# Changing a nanobody against a Pseudomonadota heme-binding protein

The target, a heme-binding protein from Pseudomonadota (possibly one domain of it): MMTLTLEQARRAVDCALELADTRYTQRPLSAAVCDAHGELLSFARMDNAKLLTIELTQRKARTSSRLGCTTQAFLQRLQKESLDISYFADPRFTALPGGVPILHNGKCLGAVAVGGLSAQEDHDAAMAVAECLLKEIAE

The starting nanobody, numbered sequentially along the chain rather than by an antibody scheme: QVQLVESGGGLVQAGGSLRLSCAASGIKVSRYNMAWYRQDPGKQRALVARITIFDDTKYDDSVKGRFTISRDNAKNTVHLQMNSLKPEDTAVYYCNAYTGATKQLYWGQGTQVTVSS

This is the structural model for those sequences.
Amino acid sequence: MMTLTLEQARRAVDCALELADTRYTQRPLSAAVCDAHGELLSFARMDNAKLLTIELTQRKARTSSRLGCTTQAFLQRLQKESLDISYFADPRFTALPGGVPILHNGKCLGAVAVGGLSAQEDHDAAMAVAECLLKEIAE
Amino acid sequence: QVQLVESGGGLVQAGGSLRLSCAASGIKVSRYNMAWYRQDPGKQRALVARITIFDDTKYDDSVKGRFTISRDNAKNTVHLQMNSLKPEDTAVYYCNAYTGATKQLYWGQGTQVTVSS
């Protein structure tokens, strides 16, 4: 059974930090990577990242991993189907965009998440980090 | 042990083209920001072109539209296609690999490009 390693998770967090430098003019962000159970493998926050993002970014990764979808898609689903997030029976879920699952050969290996930018930017950044990690897995 | 080996330099007449190659070992080019720098005699190295791990590119203004940086992850190489060469493009060109997150930095040994009138 293929699983994300700590080394892969740390490199994915580094990828997020590189992204802040190359695409977001060093605006402070937090990045999290979790395993297929939604449990944290690696986390970092940039200097001056908002403290709120520490918990929220981890929850984005957890939610995305356990549902197998982006938190942006989850938010859209909650709204479209008139669902309450509490129905999912996990008090550590969030529907804030910025969580992206790592899908490989039809299986969710875990998720990456970014927090601290706008909602759409967090989603876009997490997508780029996920792509970075998937390229590493394919190598 | 990380090694970057440049090739493809040489003597070319103005208006001509060259394709520089940088073969990497000990690292994956997909995991590094890759760049070409040039060095003129007596001067510090200057950025010519860069491609990030996200495939975003940046070019010095003097080469925009004439030079193209690219990365081949399968062959673990980086290229600089140099078109419409001018005598002022004459320099030693260096391949560079860099990540800001871990501050790892590697240089090749350089390849001479000489553009004659």
């Amino acid at each position: 059974m293929m699983t994300l390693t700590l080394e892969q998770a740390r490199r994915a967090v580094d990828c997020a930090l590189e992204l802040a430098d190359t695409r977001y003019t060093q605006r402070p962000l937090s990045a999290a990577v979790c395993d297929a159970h939604g449990e944290l493998l690696s986390f970092a926050r940039m200097d001056n990242a908002k403290l709120l993002t520490i918990e929220l970014t981890q929850r984005k990764a957890r939610t995305s991993s356990r549902l197998g979808c982006t938190t942006q898609a989850f938010l859209q689903r909650l709204q479209k189907e008139s669902l309450d997030i509490s129905y999912f029976a996990d008090p550590r879920f969030t529907a804030l965009p910025g969580g992206v699952p790592i899908l490989h050969n039809g299986k969710c290996l875990g998720a990456v998440a970014v927090g601290g930018l706008s909602a759409q930017e967090d989603h876009d950044a997490a997508m780029a980090v996920a792509e970075c990690l998937l390229k590493e897995i394919a190598e | 042990q990380v090694q970057l080996v440049e090739s493809g330099g040489g003597l070319v007449q103005a208006g001509g083209s060259l394709r520089l190659s940088c073969a990497a070992s000990g690292i994956k080019v997909s995991r590094y920001n890759m760049a070409w720098y040039r060095q003129d005699p007596g001067k510090q190295r200057a950025l010519v072109a860069r491609i990030t791990i996200f495939d975003d590119t940046k070019y010095d203004d003097s080469v925009k539209g004439r030079f193209t940086i690219s990365r081949d992850n399968a062959k673990n190489t980086v290229h600089l296609q140099m078109n419409s060469l001018k005598p002022e493009d004459t320099a030693v060109y260096y391949c560079n690999a860099y990540t800001g997150a871990t501050k790892q930095l590697y240089w090749g040994q350089g390849t001479q490009v000489t553009v004659s009138s």

Every structure and binding outcome here comes from computation, and none was measured.

## T99S

The first variant, T99S in the nanobody's CDR3, was predicted to be neutral. Threonine had only grazed E18, a glutamate on a target helix, whereas serine, which keeps the hydroxyl but lacks the methyl group, formed a hydrogen bond to it. Nearby, the binder's A101 gained packing against the target's L17 and E18, while the binder's R31 lost its packing on the target's E136.

A new hydrogen bond need not be a net gain, since both partners give up bonds to water to form it. The starting design remained the current lead.

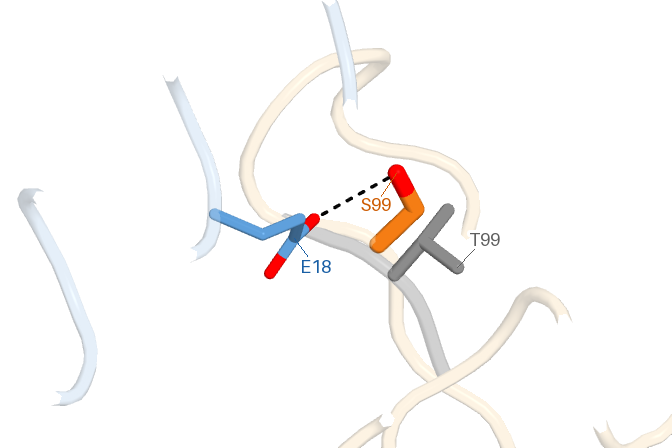
The T99S change beside E18, with the old side chain in gray, the new one in orange and the target's residues in blue. In every panel, a dashed line is a polar contact in that particular model; the text counts only contacts that most of the models share.

## G100F

Predicted binding was stronger with G100F, one position further along CDR3. Glycine had reached the target only through a backbone hydrogen bond to E18. Phenylalanine preserved that bond and laid its ring against the target's D21, on the same helix, and Q26, in the loop beyond it. The binder's A101 also picked up packing on L17, and R31 lost its contact with E136.

Although aspartate and glutamine end in polar groups, their carbon atoms offer a surface for a ring to rest on. The likely benefit was that phenylalanine covered a patch that glycine had left open. G100F was carried forward as the current lead.

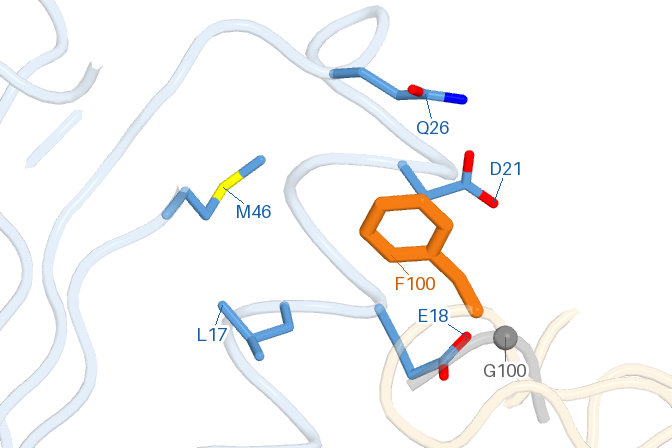
Position 100 in the G100F variant, with the target's L17, E18, D21, Q26 and M46.

## T99S with F100 in place

Made on the current lead, T99S was predicted to be deleterious. Threonine again lay at the fringe of E18, but this time serine found no consistent partner on the target. The neighboring F100 lost its backbone hydrogen bond to E18 and packed against that residue instead. The binder's T52 lost its packing on the target's T22, and R31 traded packing on R11 for E136.

The same change had been neutral next to glycine. One reading is that threonine's branched side chain helped to position the loop once it carried a bulky ring. T99 was retained.

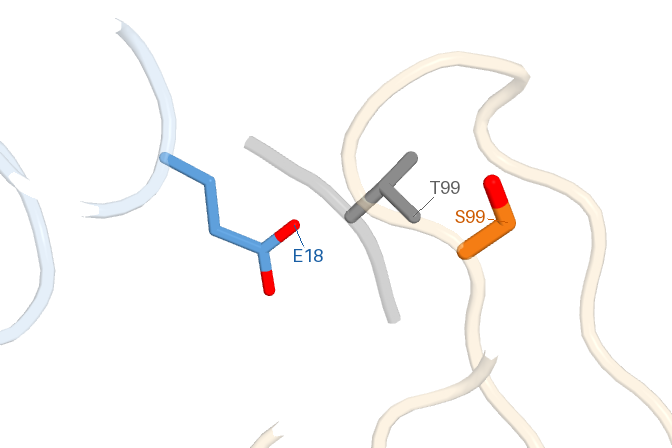
The T99S change in the F100 design, shown with the target's E18.

## T99N

With T99N, the nanobody was predicted to bind more weakly than the current lead. Asparagine made no more than the marginal contact with E18 that threonine had, and the losses appeared next door: F100 came off the target's Q26, and A101 lost its backbone hydrogen bond to E18.

Both replacements for T99 in the F100 design had thus cost CDR3 a backbone bond to E18. That suggested a role for threonine in supporting the loop's shape, which neither of these other polar side chains could fill. The change was dropped.

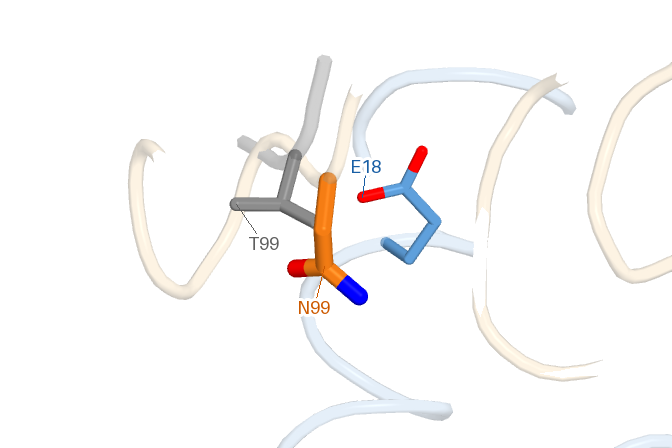
Close-up of T99N and the target's E18.

## T102E

Changing T102 in CDR3 to glutamate made predicted binding much weaker. Threonine had lightly touched the target's D14 and E18, and the new side chain brought a negative charge close to D14. F100 also lost its packing on Q26, while R31 regained contact with E136.

D14, E18 and D21 form an acidic stripe along one face of the target helix. Repulsion from that stripe was the simplest explanation for the size of the penalty, and the current lead stayed as it was.

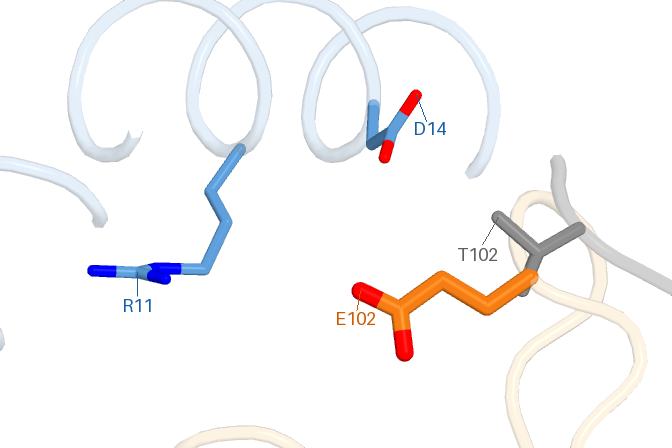
The T102E change, drawn with R11 and D14 of the target.

## D55P

D55P, in CDR2, was predicted to be neutral. The aspartate had formed a salt bridge with the target's K135 in the starting design, but in the current lead it only brushed that lysine. Proline did the same, and no other contacts shifted.

Removing a charge and constraining the backbone is a substantial change, so the tolerance suggested that D55 contributed little and that the loop could accommodate proline here. The change was not adopted.

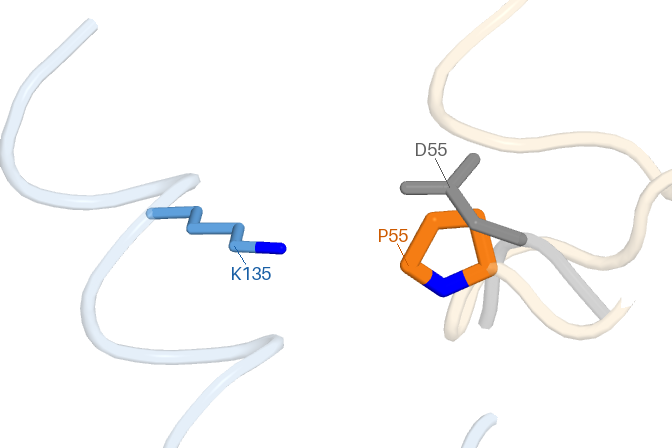
D55P in close-up, alongside the target's K135.

## D56S

At the next CDR2 position, D56S was predicted to be strongly deleterious. Aspartate had formed a salt bridge with R23, at the end of the target helix that carries E18. With serine, the nanobody could not be placed on the target with confidence, so there were no reliable new contacts to compare.

Serine can accept a hydrogen bond, but it is shorter and uncharged. The result pointed to the charge pair with R23 as an anchor, and D56 was kept.

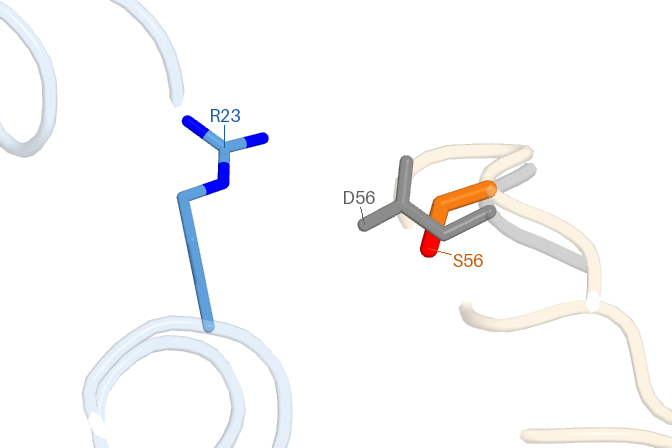
The site of D56S, with R23 of the target.

## D56L

The D56L variant was predicted to bind far more weakly than the current lead. Leucine branches at the same atom as aspartate, but it has methyl groups in place of the oxygens that paired with the target's R23. This variant also yielded no trustworthy model of the complex.

Neither a small polar residue nor a hydrophobic one of similar shape could stand in, which strengthened the inference that the negative charge mattered. The current lead kept its aspartate.

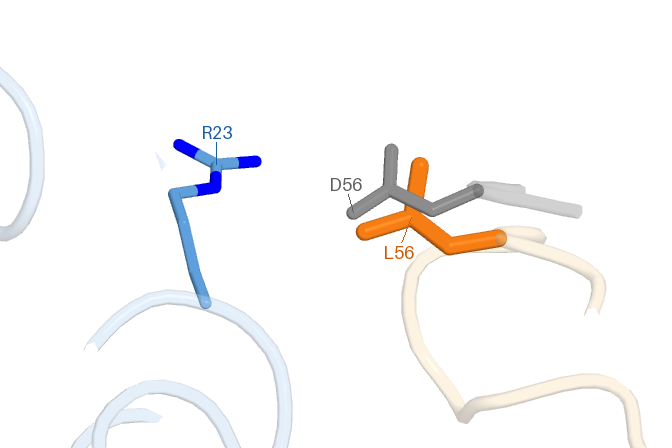
The D56L change and the target's R23.

## S30G

S30G, in CDR1, left predicted binding essentially unchanged. Serine had hydrogen-bonded to the target's terminal E139 in the starting design, but had only slight contact with it in the current lead. Glycine made no lasting contact at all.

Chain ends are often mobile, which may explain why an interaction there counted for so little. S30 stayed in the sequence.

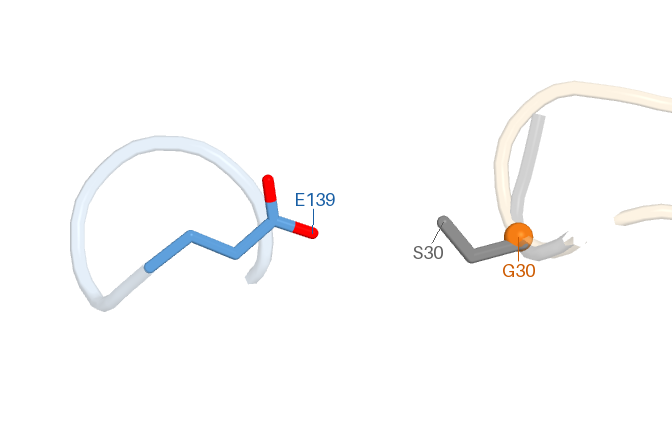
Close-up of S30G with the target's E139.

## N33K

Predicted binding fell sharply with N33K, also in CDR1. Asparagine had hydrogen-bonded to the target's E18, and with lysine the modelled arrangement of the two proteins became too uncertain to interpret.

On charge alone, lysine looks like a good partner for a glutamate. But E18 was already surrounded by the binder's I53, F54 and the CDR3 backbone, and a long side chain may simply not have fitted among them. The variant was set aside.

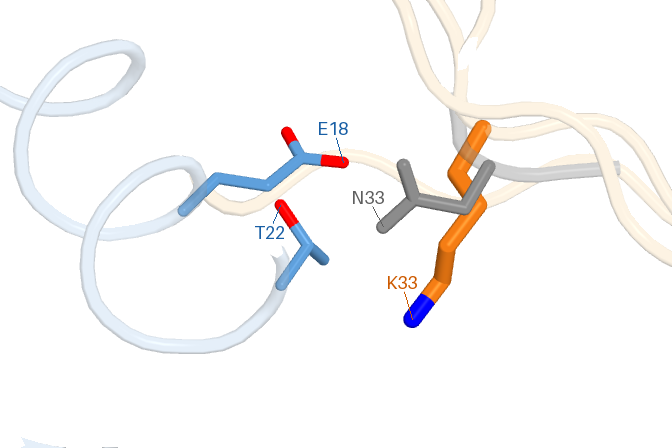
The N33K change, with the target's E18 and T22.

## N33Q

N33Q was predicted to weaken binding greatly. Glutamine carries the same amide as asparagine, one carbon further out, yet it lost the hydrogen bond and only skimmed the target's E18 and T22. In CDR3, F100 lost both its backbone bond to E18 and its packing on Q26, and A101 came away from L17. New packing of F100 on E18 and of the binder's D56 on R23 evidently did not compensate.

Together with the lysine result, this suggested that position 33 was sensitive to length, and that asparagine held its amide at a suitable distance from E18. N33 was retained.

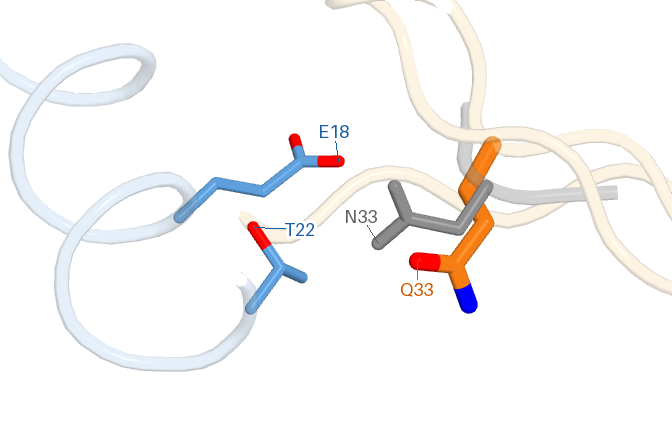
Position 33 in the N33Q variant, shown with E18 and T22 of the target.

## I53T

I53T, in CDR2, made the nanobody a much weaker predicted binder. Isoleucine had packed against the target's C15 and E18. Threonine still packed on E18 and added a hydrogen bond to it, but no longer reached C15. As with N33Q, F100 lost its backbone bond to E18 and its contact with Q26, and A101 left L17. F100 gained packing on E18, and R31 on E136.

Both side chains are branched, but threonine is smaller and polar. The loss of hydrophobic cover over C15 probably mattered, and the new hydroxyl may have disturbed the existing bonds around E18. The current lead was unchanged.

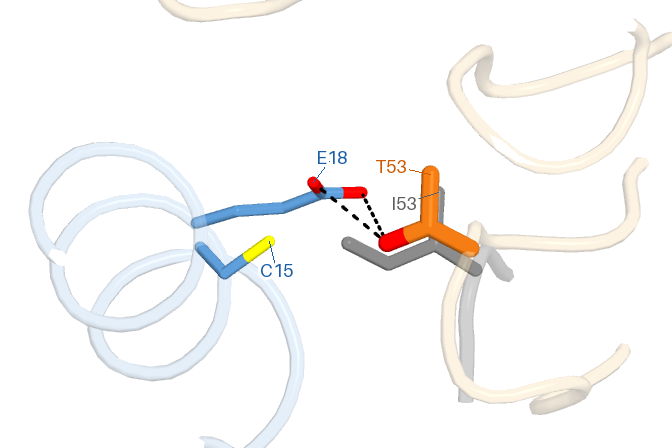
The I53T change next to the target's C15 and E18.

## T102R

T102R, back in CDR3, was predicted to be beneficial. Where threonine had made only glancing contact with the target's D14 and E18, arginine packed against D14 and formed a salt bridge with it. F100 also gained packing on M46, in a target loop.

Glutamate at this position had been strongly deleterious in the predictions, so the two variants together made a good case for charge complementarity with D14. The ring's contact with methionine may have helped too. T102R was carried forward, making G100F/T102R the current lead.

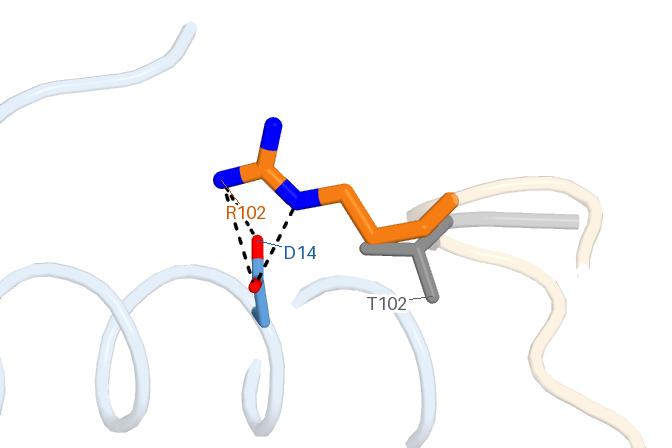
Close-up of T102R with D14 of the target.

## R31I

The R31I variant, in CDR1, was predicted to bind more weakly than the new lead. Arginine had packed against the target's R11, even though this put two positive charges close together. Isoleucine removed the like-charge pairing but hardly reached R11.

Arginines can stack against each other, particularly when acidic residues nearby offset their charge. An apparent repulsion was therefore not necessarily a flaw, and R31 was kept.

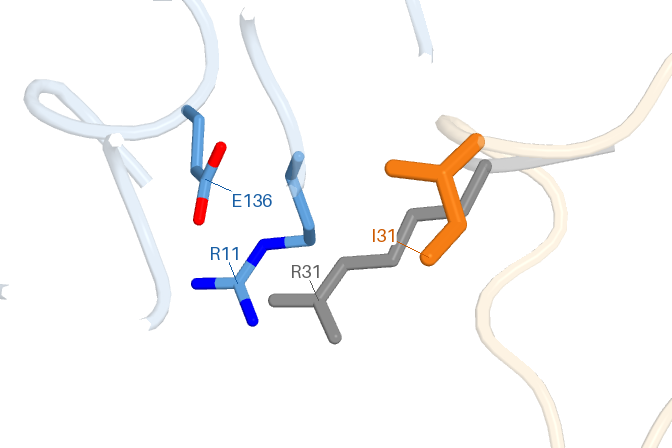
The R31I change, drawn with the target's R11 and E136.

## A101R

A101R, in CDR3, was predicted to be highly deleterious. Alanine had packed on the target's D14 and L17 while its backbone hydrogen-bonded to E18. Arginine kept the L17 contact and the backbone bond, gave up D14, and formed a salt bridge with D21. Its neighbor F100 moved off L17 and Q26 and onto E18 and T22, and the binder's F54 lost its packing on E18.

Positive charge near the acidic stripe was not enough. Alanine sat close against the helix, and a much larger side chain probably pushed F100 out of its favored position. The change was not kept.

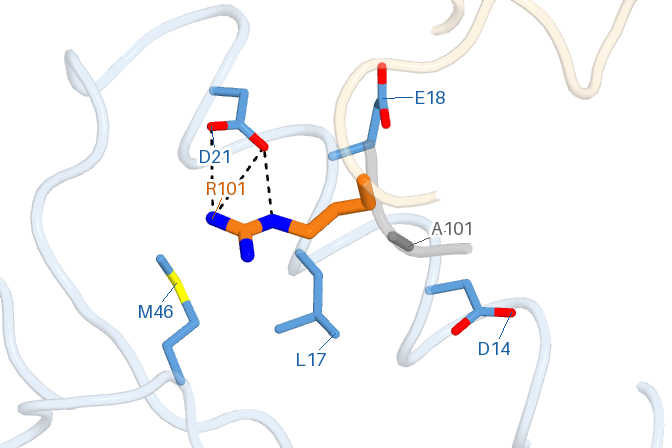
A101R among the target's D14, L17, E18, D21 and M46.

## R31L

Predicted binding was weaker with R31L. Like isoleucine, leucine made only faint contact with the target's R11, where arginine had packed against it, and nothing was gained elsewhere.

The similar outcomes for two differently branched side chains suggested that hydrophobic bulk was a poor match for this charged part of the target. The current lead stood.

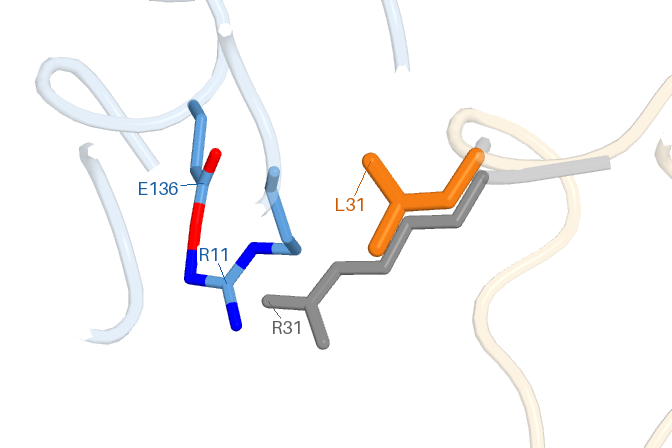
Close-up of R31L with R11 and E136 of the target.

## R31E

Reversing the charge with R31E was predicted to be deleterious. Glutamate could in principle have paired with the target's R11, but it replaced arginine's packing with no stable contact, and the binder's I53 lost its packing on C15.

The target's E136 and E139 also lie in this region, so the site may have been less welcoming to an acid than R11 alone would imply. R31 again stayed.

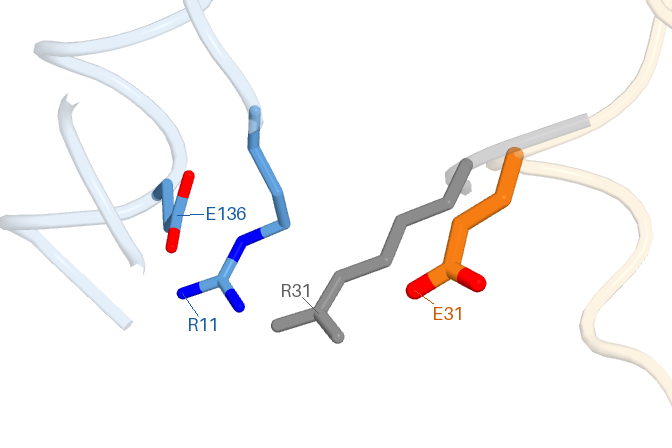
The R31E change, shown with the target's R11 and E136.

## R31K

R31K was predicted to be neutral. Lysine kept a positive charge close to the target's R11, but did not pack against it as arginine had.

That made the packing an incomplete explanation for the other results at position 31. What arginine and lysine share, and isoleucine, leucine and glutamate lack, is a long side chain with a positive tip. Attraction to the target's E136 and E139 is a plausible reason, although the contacts in these variants did not establish it. The current lead kept R31.

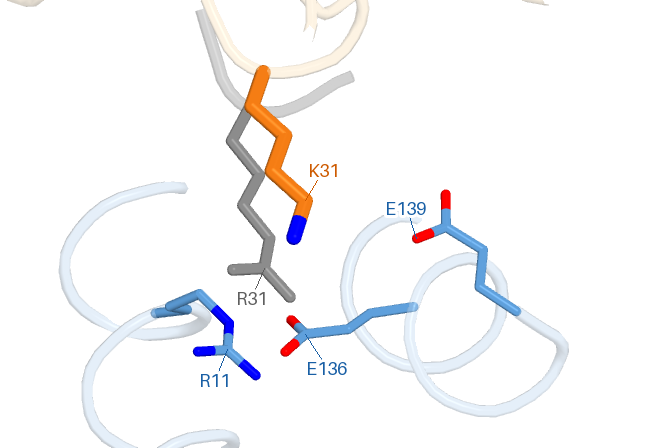
Position 31 in the R31K variant, with the target's R11, E136 and E139.

## The resulting design

The best design overall was G100F/T102R, with this sequence: QVQLVESGGGLVQAGGSLRLSCAASGIKVSRYNMAWYRQDPGKQRALVARITIFDDTKYDDSVKGRFTISRDNAKNTVHLQMNSLKPEDTAVYYCNAYTFARKQLYWGQGTQVTVSS

It was predicted to bind far more tightly than the starting nanobody, and its interface was modelled with confidence. Each of the two CDR3 changes had improved predicted binding when it was introduced.

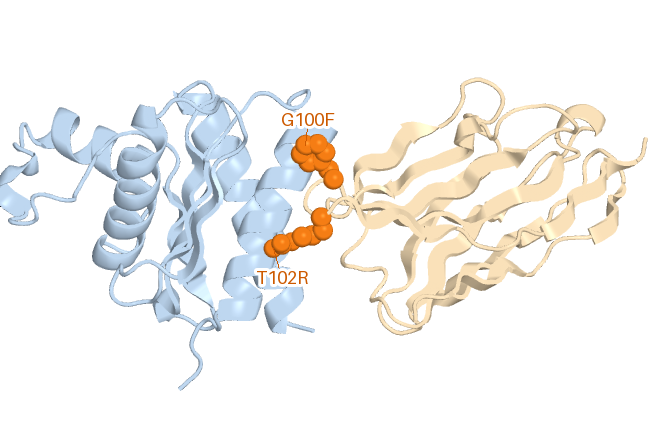
The whole final complex, with the target in pale blue, the binder in pale orange and the side chains that differ from the start as orange spheres.

## What this target wants from a binder

The predictions favor a binder that lies along the target helix from R11 to R23, centered on E18. That glutamate takes hydrogen bonds from the binder's N33 and from the backbone of F100 and A101. Asparagine is preferred to longer side chains at 33, as is alanine to arginine at 101, and threonine at 99 appears to support the loop.

Around this center, the models favor hydrophobic packing: isoleucine at 53 over the target's C15 and E18, and phenylalanine at 100 against L17, D21, Q26 and M46. The binder's F54 covers C15, E18, L19 and R23, and T52 rests on T22, though neither was varied. Toward the ends of the helix, charge is favored, with aspartate at 56 for the target's R23, arginine at 102 for D14, and arginine or lysine at 31. Positions 30 and 55 tolerated the changes tried.

The predictions argue against an acid beside D14, against removing the charge at 56 or 31, and against a small polar residue at 53. They also discourage adding a hydrogen bond or salt bridge at the expense of the established packing and backbone bonds around E18.